The target is a bacterial pyruvate synthase, or a portion of one: MSYGNVYVAQVSMGADKNQLLKAVIEAENYPGPSLIIAYAPCISHGLKEGMGRSVANEAQAVACGYWHLYRFNPMLKEGGKNPFSLDSKEPTASFRDFIMGQVRYAAIAKQFPDVAEELFNMTEQNAKERYKSYQRLVENKID

The starting design is a 63-residue minibinder: DRHGWRLIRLVIKEDPDEVIGTATFERKDGRVLIARITADNNPYARREVYAFVDTVREILENH

The two are predicted to dock like this:
């Protein structure tokens, strides 16, 4: 984790409101600057069904591994603890189903059908590798 | 001593590579101050950004 002396959290209110709350409280208690990275649905190219469905979309984004939830608290390292906490579980929902519900990805499939499958496979593989890298941070105790 | 220089920067993304808005929070003299709110120029991005900003402010004010 290259953040050093900055508290960092990645969050999604619709996916895990309690994790968002914990992250904000920890950030305020952290003696230094904090960065909170939040997911919002693809508004310009996303679902047209209104913001009431954003909660379900956010939850599915995390459940399929499109988005991940974590906290990095450098103060824990001073106490001999791993500063990285992975708050999202291993994805179990269909990544492909999730992205095909996004207007941006559905438009790619229509406009560029010859390459869309490869692009979507690469996107999914990249998300899986990112989750694995987070798992390594939990297991290997990164300074 | 955790006040006055404890900046919380909120960055809101629609995917891993696309920021749609940001905000900066700090606490001065017991009050939560919000500075430098930015949002993409479309009504959905602005609504989402301000909704997150309000949520974070409420958490900070009630903690």
């Amino acid at each position: 984790m290259s953040y050093g002396n900055v508290y960092v959290a990645q969050v999604s209110m619709g996916a895990d409101k309690n994790q968002l709350l914990k992250a904000v409280i920890e950030a305020e208690n952290y003696p230094g600057p904090s960065l909170i990275i939040a997911y919002a649905p693809c508004i310009s190219h996303g679902l047209k069904e209104g913001m009431g469905r954003s909660v379900a979309n956010e939850a599915q984004a995390v459940a399929c591994g499109y988005w991940h939830l974590y906290r990095f608290n450098p103060m824990l390292k001073e106490g001999g603890k791993n500063p990285f906490s992975l708050d999202s579980k291993e994805p179990t929902a269909s990544f492909r189903d999730f992205i095909m519900g996004q207007v941006r990805y559905a438009a790619i499939a229509k406009q560029f059908p010859d390459v869309a499958e490869e692009l979507f496979n690469m996107t999914e593989q990249n998300a899986k590798e990112r989750y694995k890298s987070y798992q390594r941070l939990v297991e290997n105790k990164i300074d | 001593d955790r006040h006055g220089w404890r900046l919380i920067r909120l960055v809101i993304k629609e995917d891993p590579d696309e920021v749609i808005g940001t905000a900066t929070f700090e606490r001065k003299d017991g009050r939560v101050l919000i500075a430098r709110i930015t949002a993409d120029n479309n009504p959905y991005a602005r609504r989402e950004v301000y909704a997150f900003v309000d949520t974070v402010r409420e958490i900070l004010e009630n903690h």

The site centres on a target strand, Ser34 to Tyr39, which pairs backbone to backbone with the binder's first strand. On one side, the binder's helix covers target Met13, Leu21 and Val24 and ends near Glu28. At the strand's far end lie the target's Ala40 to His45 loop, Tyr66, Trp67 and Arg104. All structures and effects here are computed predictions, judged at the interface, not measurements.

When binder Arg9 to Leu and Leu60 to Arg are applied, predicted binding weakens sharply. Position 9 keeps its strand pairing. On the helix, Arg60 gains a salt bridge to target Glu28 but leaves Val24, and binder His63 loses its hydrogen bond to Glu28. The new charge pair may be poor payment for that nonpolar contact.

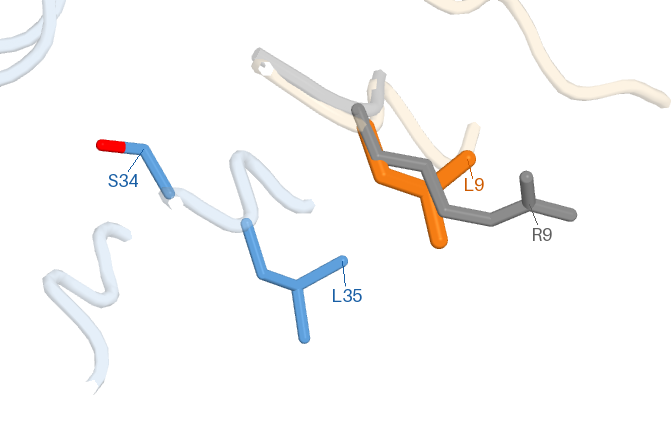
Arg9 to Leu, with the old side chain gray, the new one orange, and target Ser34 and Leu35 blue. Each close-up shows one of several predicted models, with close polar atoms joined by dashes; the text counts only contacts that most of the models share.

The takeaway for Arg6 to Glu, Glu14 to Tyr, Arg47 to Ile and His63 to Phe is that predicted binding deteriorates badly. Glu14 had hydrogen-bonded to the backbone of target Ile43, and His63 to target Glu28. The variant cannot be placed reliably, so the cause stays open.

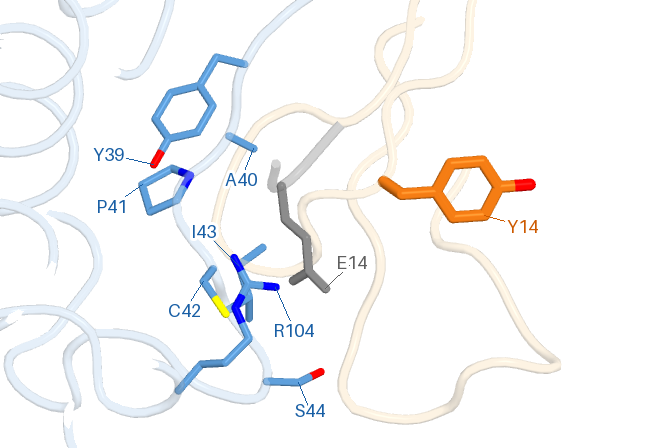
Glu14 to Tyr, laid onto the earlier pose, near target Cys42 and Ile43.

For binding, Arg2 to Tyr, Ile12 to Trp, Tyr44 to Met and Thr55 to Phe are predicted to be strongly detrimental together. Trp12 settles against target Ala38 and Ala40, and Phe55 reaches beyond target Met13 to Lys17 and Leu20. But Met44 only grazes target Ile43, and binder His63 loses its hydrogen bond. The added bulk may unsettle the fit elsewhere.

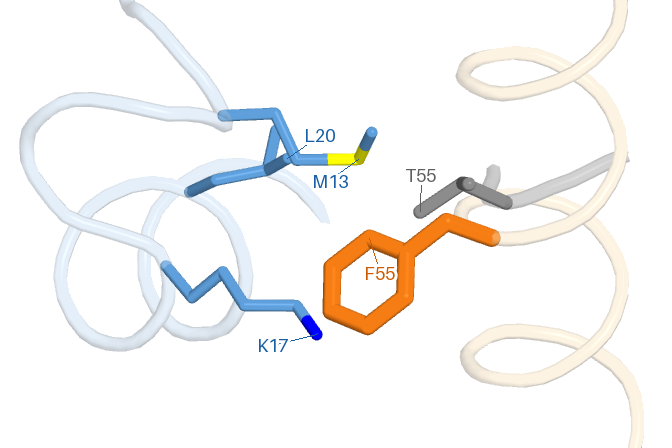
Thr55 to Phe beside target Met13, Lys17 and Leu20.

The variant with Ile8 to Tyr, Arg9 to Met, Lys13 to Tyr and Thr55 to Ile is computed to be affinity-reducing. Tyr8 takes over the backbone bonds that Arg9 made to target Ser34 and Ile36, suggesting that the strand slips out of register. Position 13 trades its hold on target Ile37, Ala38, Ala40 and Trp67 for contact with Cys42.

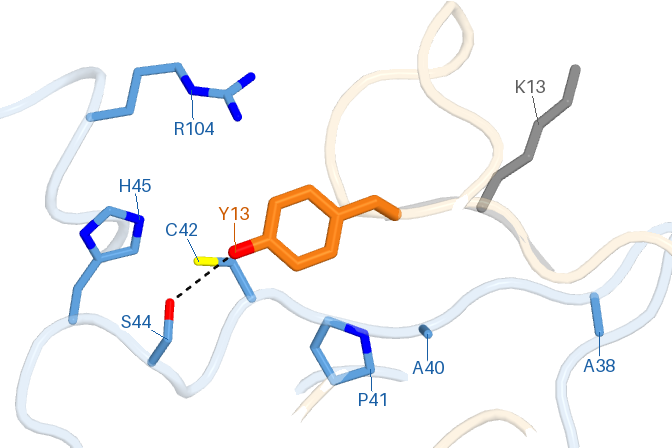
Lys13 to Tyr near target Ala38, Ala40 and Cys42.

Modeling suggests that with Val11 to Ile, Tyr44 to Glu, Glu48 to Asp and Ile59 to Leu, the binder retains its affinity. Along the helix, Glu44 hydrogen-bonds to target Ser44 and Asp48 meets target Cys42, while Leu59 loosens against target Leu21 and Val24. Gains and losses may cancel, and the starting design remains the running best.

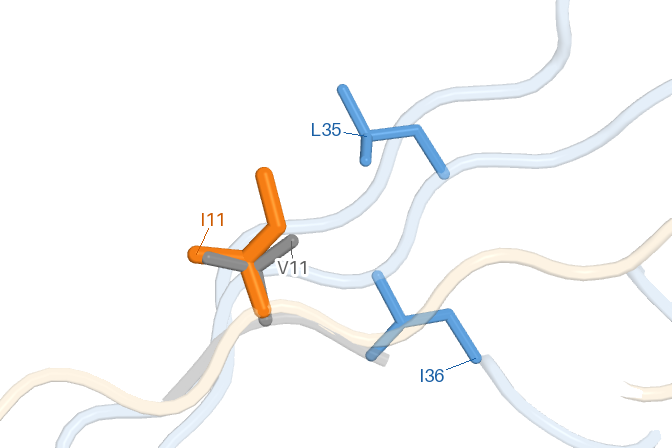
Val11 to Ile beside target Leu35 and Ile36.

When Leu7 to Ala, Arg27 to Asn, Asn42 to Ser and Phe52 to His are applied, contact with the target is expected to weaken greatly. The mutations remove Arg27's salt bridge to target Glu28 and put a polar ring where Phe52 covered target Met13 and Ala38. Either could matter, but no trustworthy pose emerges.

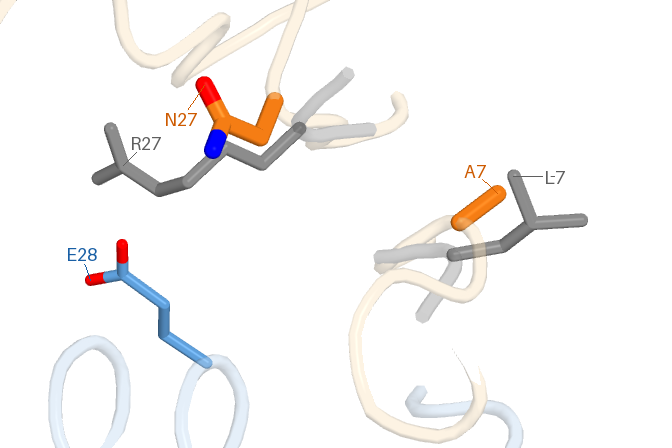
Leu7 to Ala and Arg27 to Asn, with target Glu28.

The takeaway for Val11 to Ile and Glu14 to Ala is that predicted binding improves. Ile11 keeps the strand pairing and offers target Leu35 a larger nonpolar side chain. Ala14 gives up target Cys42 and Ile43, while binder Arg6 gains a hydrogen bond to the backbone of target Glu28, and binder Asp15 one to target Tyr66. The strand may seat better, though neither mutation is isolated. Both carry forward in the running best.

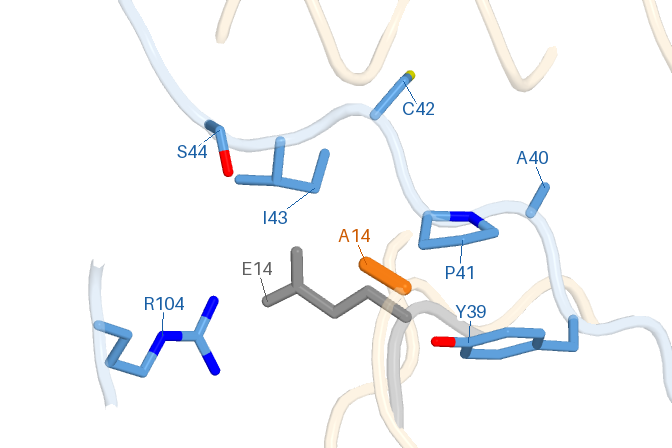
Glu14 to Ala near target Tyr39, Ala40, Pro41 and Cys42.

For binding, Asp15 to Thr with Leu60 to Lys is predicted to be highly detrimental. Asp15 had hydrogen-bonded to target Tyr66, and Leu60 had rested on target Val24 and Glu28. The new pose is too uncertain to read, but once more a charge at position 60 accompanies a large loss.

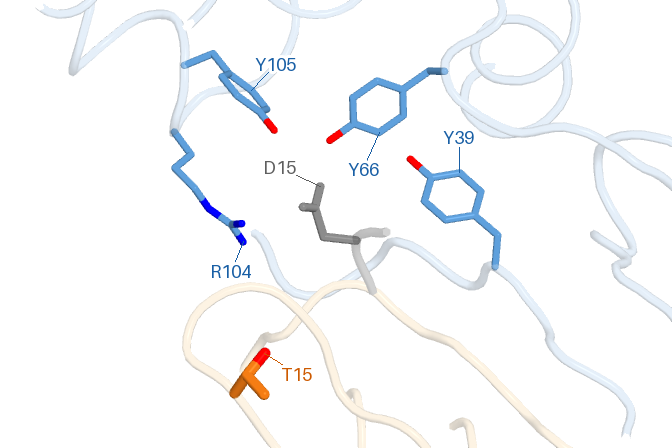
Asp15 to Thr, laid onto the earlier pose, near target Tyr66 and Arg104.

Leu7 to Val with Asp15 to Pro comes out as affinity-neutral in the prediction. Position 7 holds target Ser34 through its backbone, which valine can do too. Pro15 replaces the hydrogen bond to target Tyr66 with packing against Tyr39, Cys42 and Tyr66, apparently an even exchange. Neither is kept.

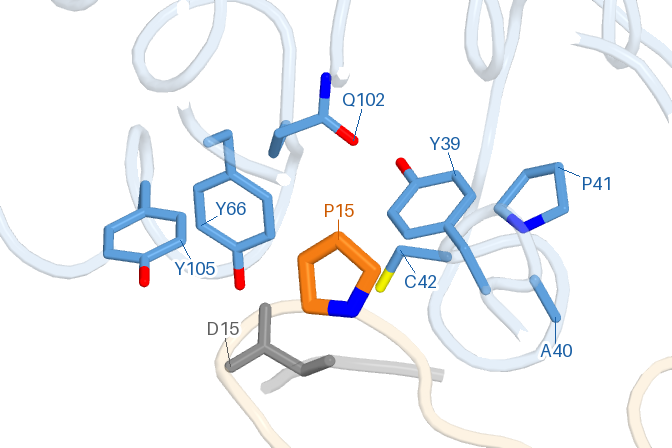
Asp15 to Pro among target Tyr39, Cys42 and Tyr66.

Modeling suggests that with Ile59 to Leu and Leu60 to Asp, the binder loses a great deal of affinity. Both helix positions let go of target Val24, and Asp60 brings a negative charge close to target Glu28. Leu59 appeared earlier in a neutral variant, so the aspartate is the likelier culprit.

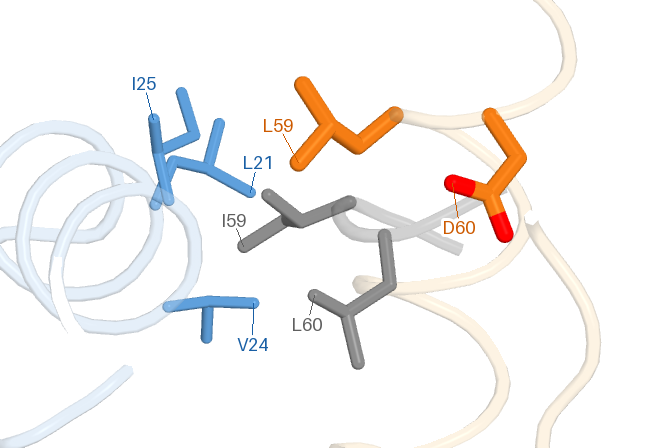
Ile59 to Leu and Leu60 to Asp, with the old binder laid onto the new pose, near target Leu21, Val24 and Ile25.

When Arg27 to Val, Tyr44 to Glu, Glu48 to Arg and Thr55 to Val are applied, contact with the target is expected to strengthen. Positions 44 and 48 had only skimmed the target loop. Now both lie against its Cys42, with Glu44 hydrogen-bonding to the backbone of target Ile43 and Arg48 to that of Pro41. Val55 gives target Met13 a nonpolar partner, while Val27, on the second strand, touches target Glu28 without the salt bridge. A better-anchored helix plausibly explains the gain, and all four join the running best.

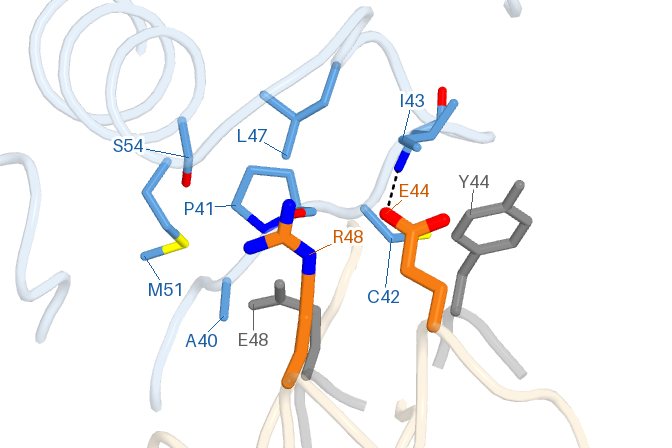
Tyr44 to Glu and Glu48 to Arg beside target Pro41, Cys42 and Ile43.

The takeaway for Arg9 to Val, Leu10 to Tyr, Ile11 to Leu and His63 to Tyr is that predicted binding deteriorates severely. The backbone pairing survives, but position 11 loses target Leu35 and binder Ile8 loses target Ile36. Tyr63 hydrogen-bonds to target Asn29 instead of Glu28. Pairing seems insufficient without well-fitting side chains.

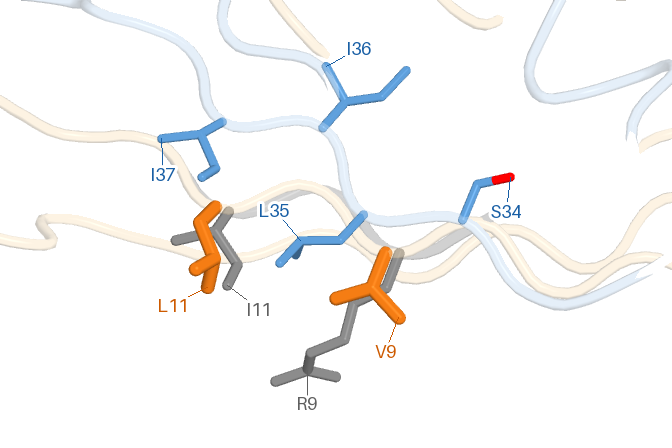
Ile11 to Leu and Arg9 to Val along target Ser34 to Ile37.

For binding, Ile8 to Arg, Leu10 to Ala, Glu18 to Trp and Phe52 to His are predicted to be very detrimental together. Arg8 finds backbone hydrogen bonds and a salt bridge with target Glu28, but it leaves target Ile36, which Ala10 now scarcely reaches. His52 shifts from target Leu20 and Ala38 to Met13. The polar gains probably cannot replace this hydrophobic core.

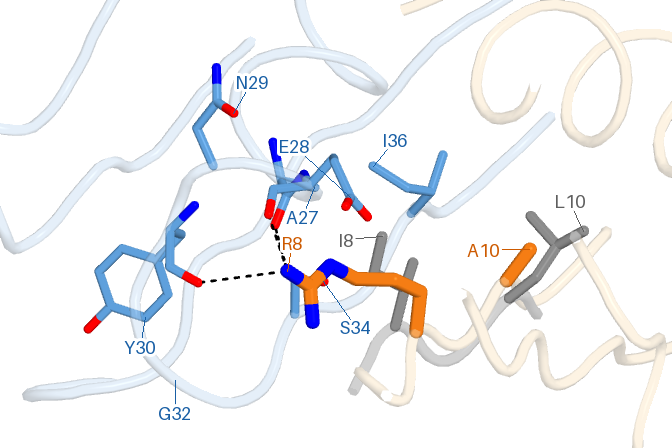
Ile8 to Arg and Leu10 to Ala near target Ala27, Glu28 and Ile36.

Ile8 to Met with Arg9 to Lys is computed to be affinity-neutral. Met8 still covers target Ala27 and Ile36, and Lys9 preserves the pairing and the contact with target Leu35. Each keeps the chemical character of its position, which likely explains the tolerance. The running best stays.

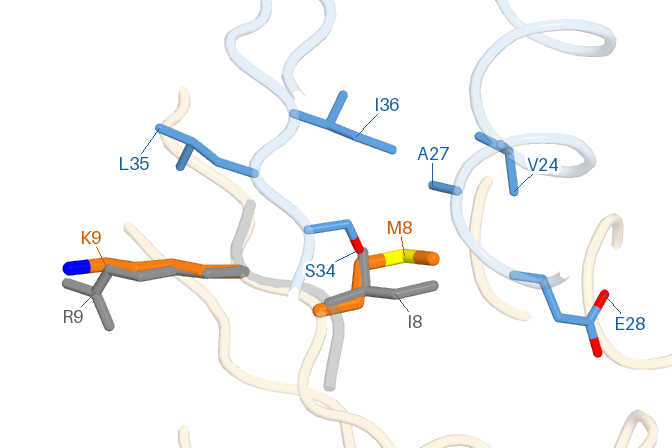
Ile8 to Met and Arg9 to Lys beside target Ala27, Leu35 and Ile36.

Modeling suggests that with Ile11 to Val, Ala14 to Glu, Asp15 to Thr and Arg48 to Glu, the binder retains its affinity. Val11 makes the same contacts as Ile11, Glu14 takes over Asp15's salt bridge to target Arg104, and Glu48 leaves the target loop to pair with target Arg53. These alternatives may explain why undoing three kept mutations costs so little. The variant is not adopted.

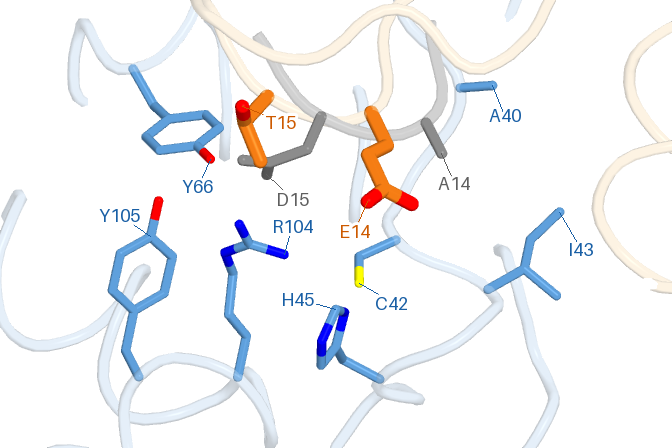
Ala14 to Glu and Asp15 to Thr near target Cys42, Tyr66 and Arg104.

When Asp15 to Asn and Glu18 to Arg are applied, predicted binding persists essentially unchanged. Asn15 loses the salt bridge to target Arg104 but hydrogen-bonds to the backbone of His45. On the second strand, Arg18 stays against target His45 without Glu18's hydrogen bond. This polar edge appears adaptable, and neither mutation is kept.

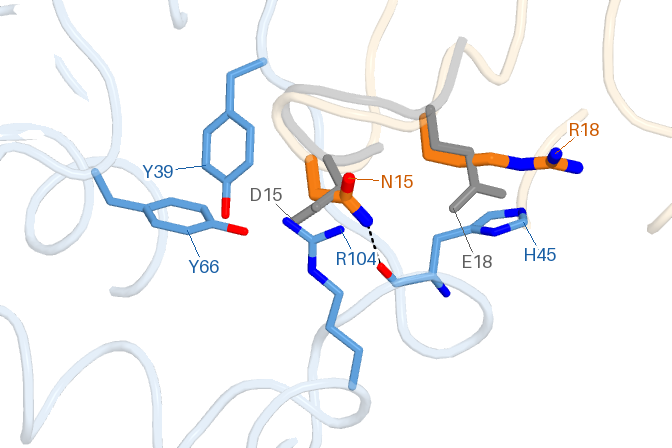
Asp15 to Asn and Glu18 to Arg near target His45, Tyr66 and Arg104.

The best design overall, predicted to bind far better than the start, carries Val11 to Ile, Glu14 to Ala, Arg27 to Val, Tyr44 to Glu, Glu48 to Arg and Thr55 to Val: DRHGWRLIRLIIKADPDEVIGTATFEVKDGRVLIARITADNNPEARRRVYAFVDVVREILENH

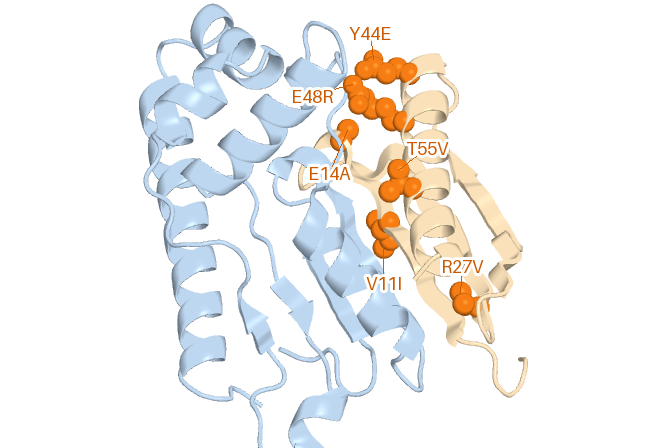
The final complex, with the target pale blue, the binder pale orange, and side chains that differ from the start as orange spheres.

The predictions favor a binder whose residues 7 to 13 pair in register with target Ser34 to Ala40. That strand does best with medium-sized nonpolar side chains at 8 and 10 over target Ile36, Arg or Lys at 9 and Ile or Val at 11 against target Leu35, and Lys13 lying along target Ile37 and Trp67.

On the helix, they favor a hydrophobic face of Phe52, Val55, Val56, Ile59 and Leu60 over target Met13, Leu20, Leu21 and Val24, with binder His63 bonded to target Glu28. Binder Glu44 and Arg48 suit the target's Pro41 to Ile43 stretch, although positions 14, 15, 18 and 48 accept several solutions.

The changes to avoid, each seen only alongside other mutations, are a charge at binder position 60, histidine at 52, bulky aromatics in the pairing strand, and any trade of hydrophobic contact for a salt bridge to target Glu28.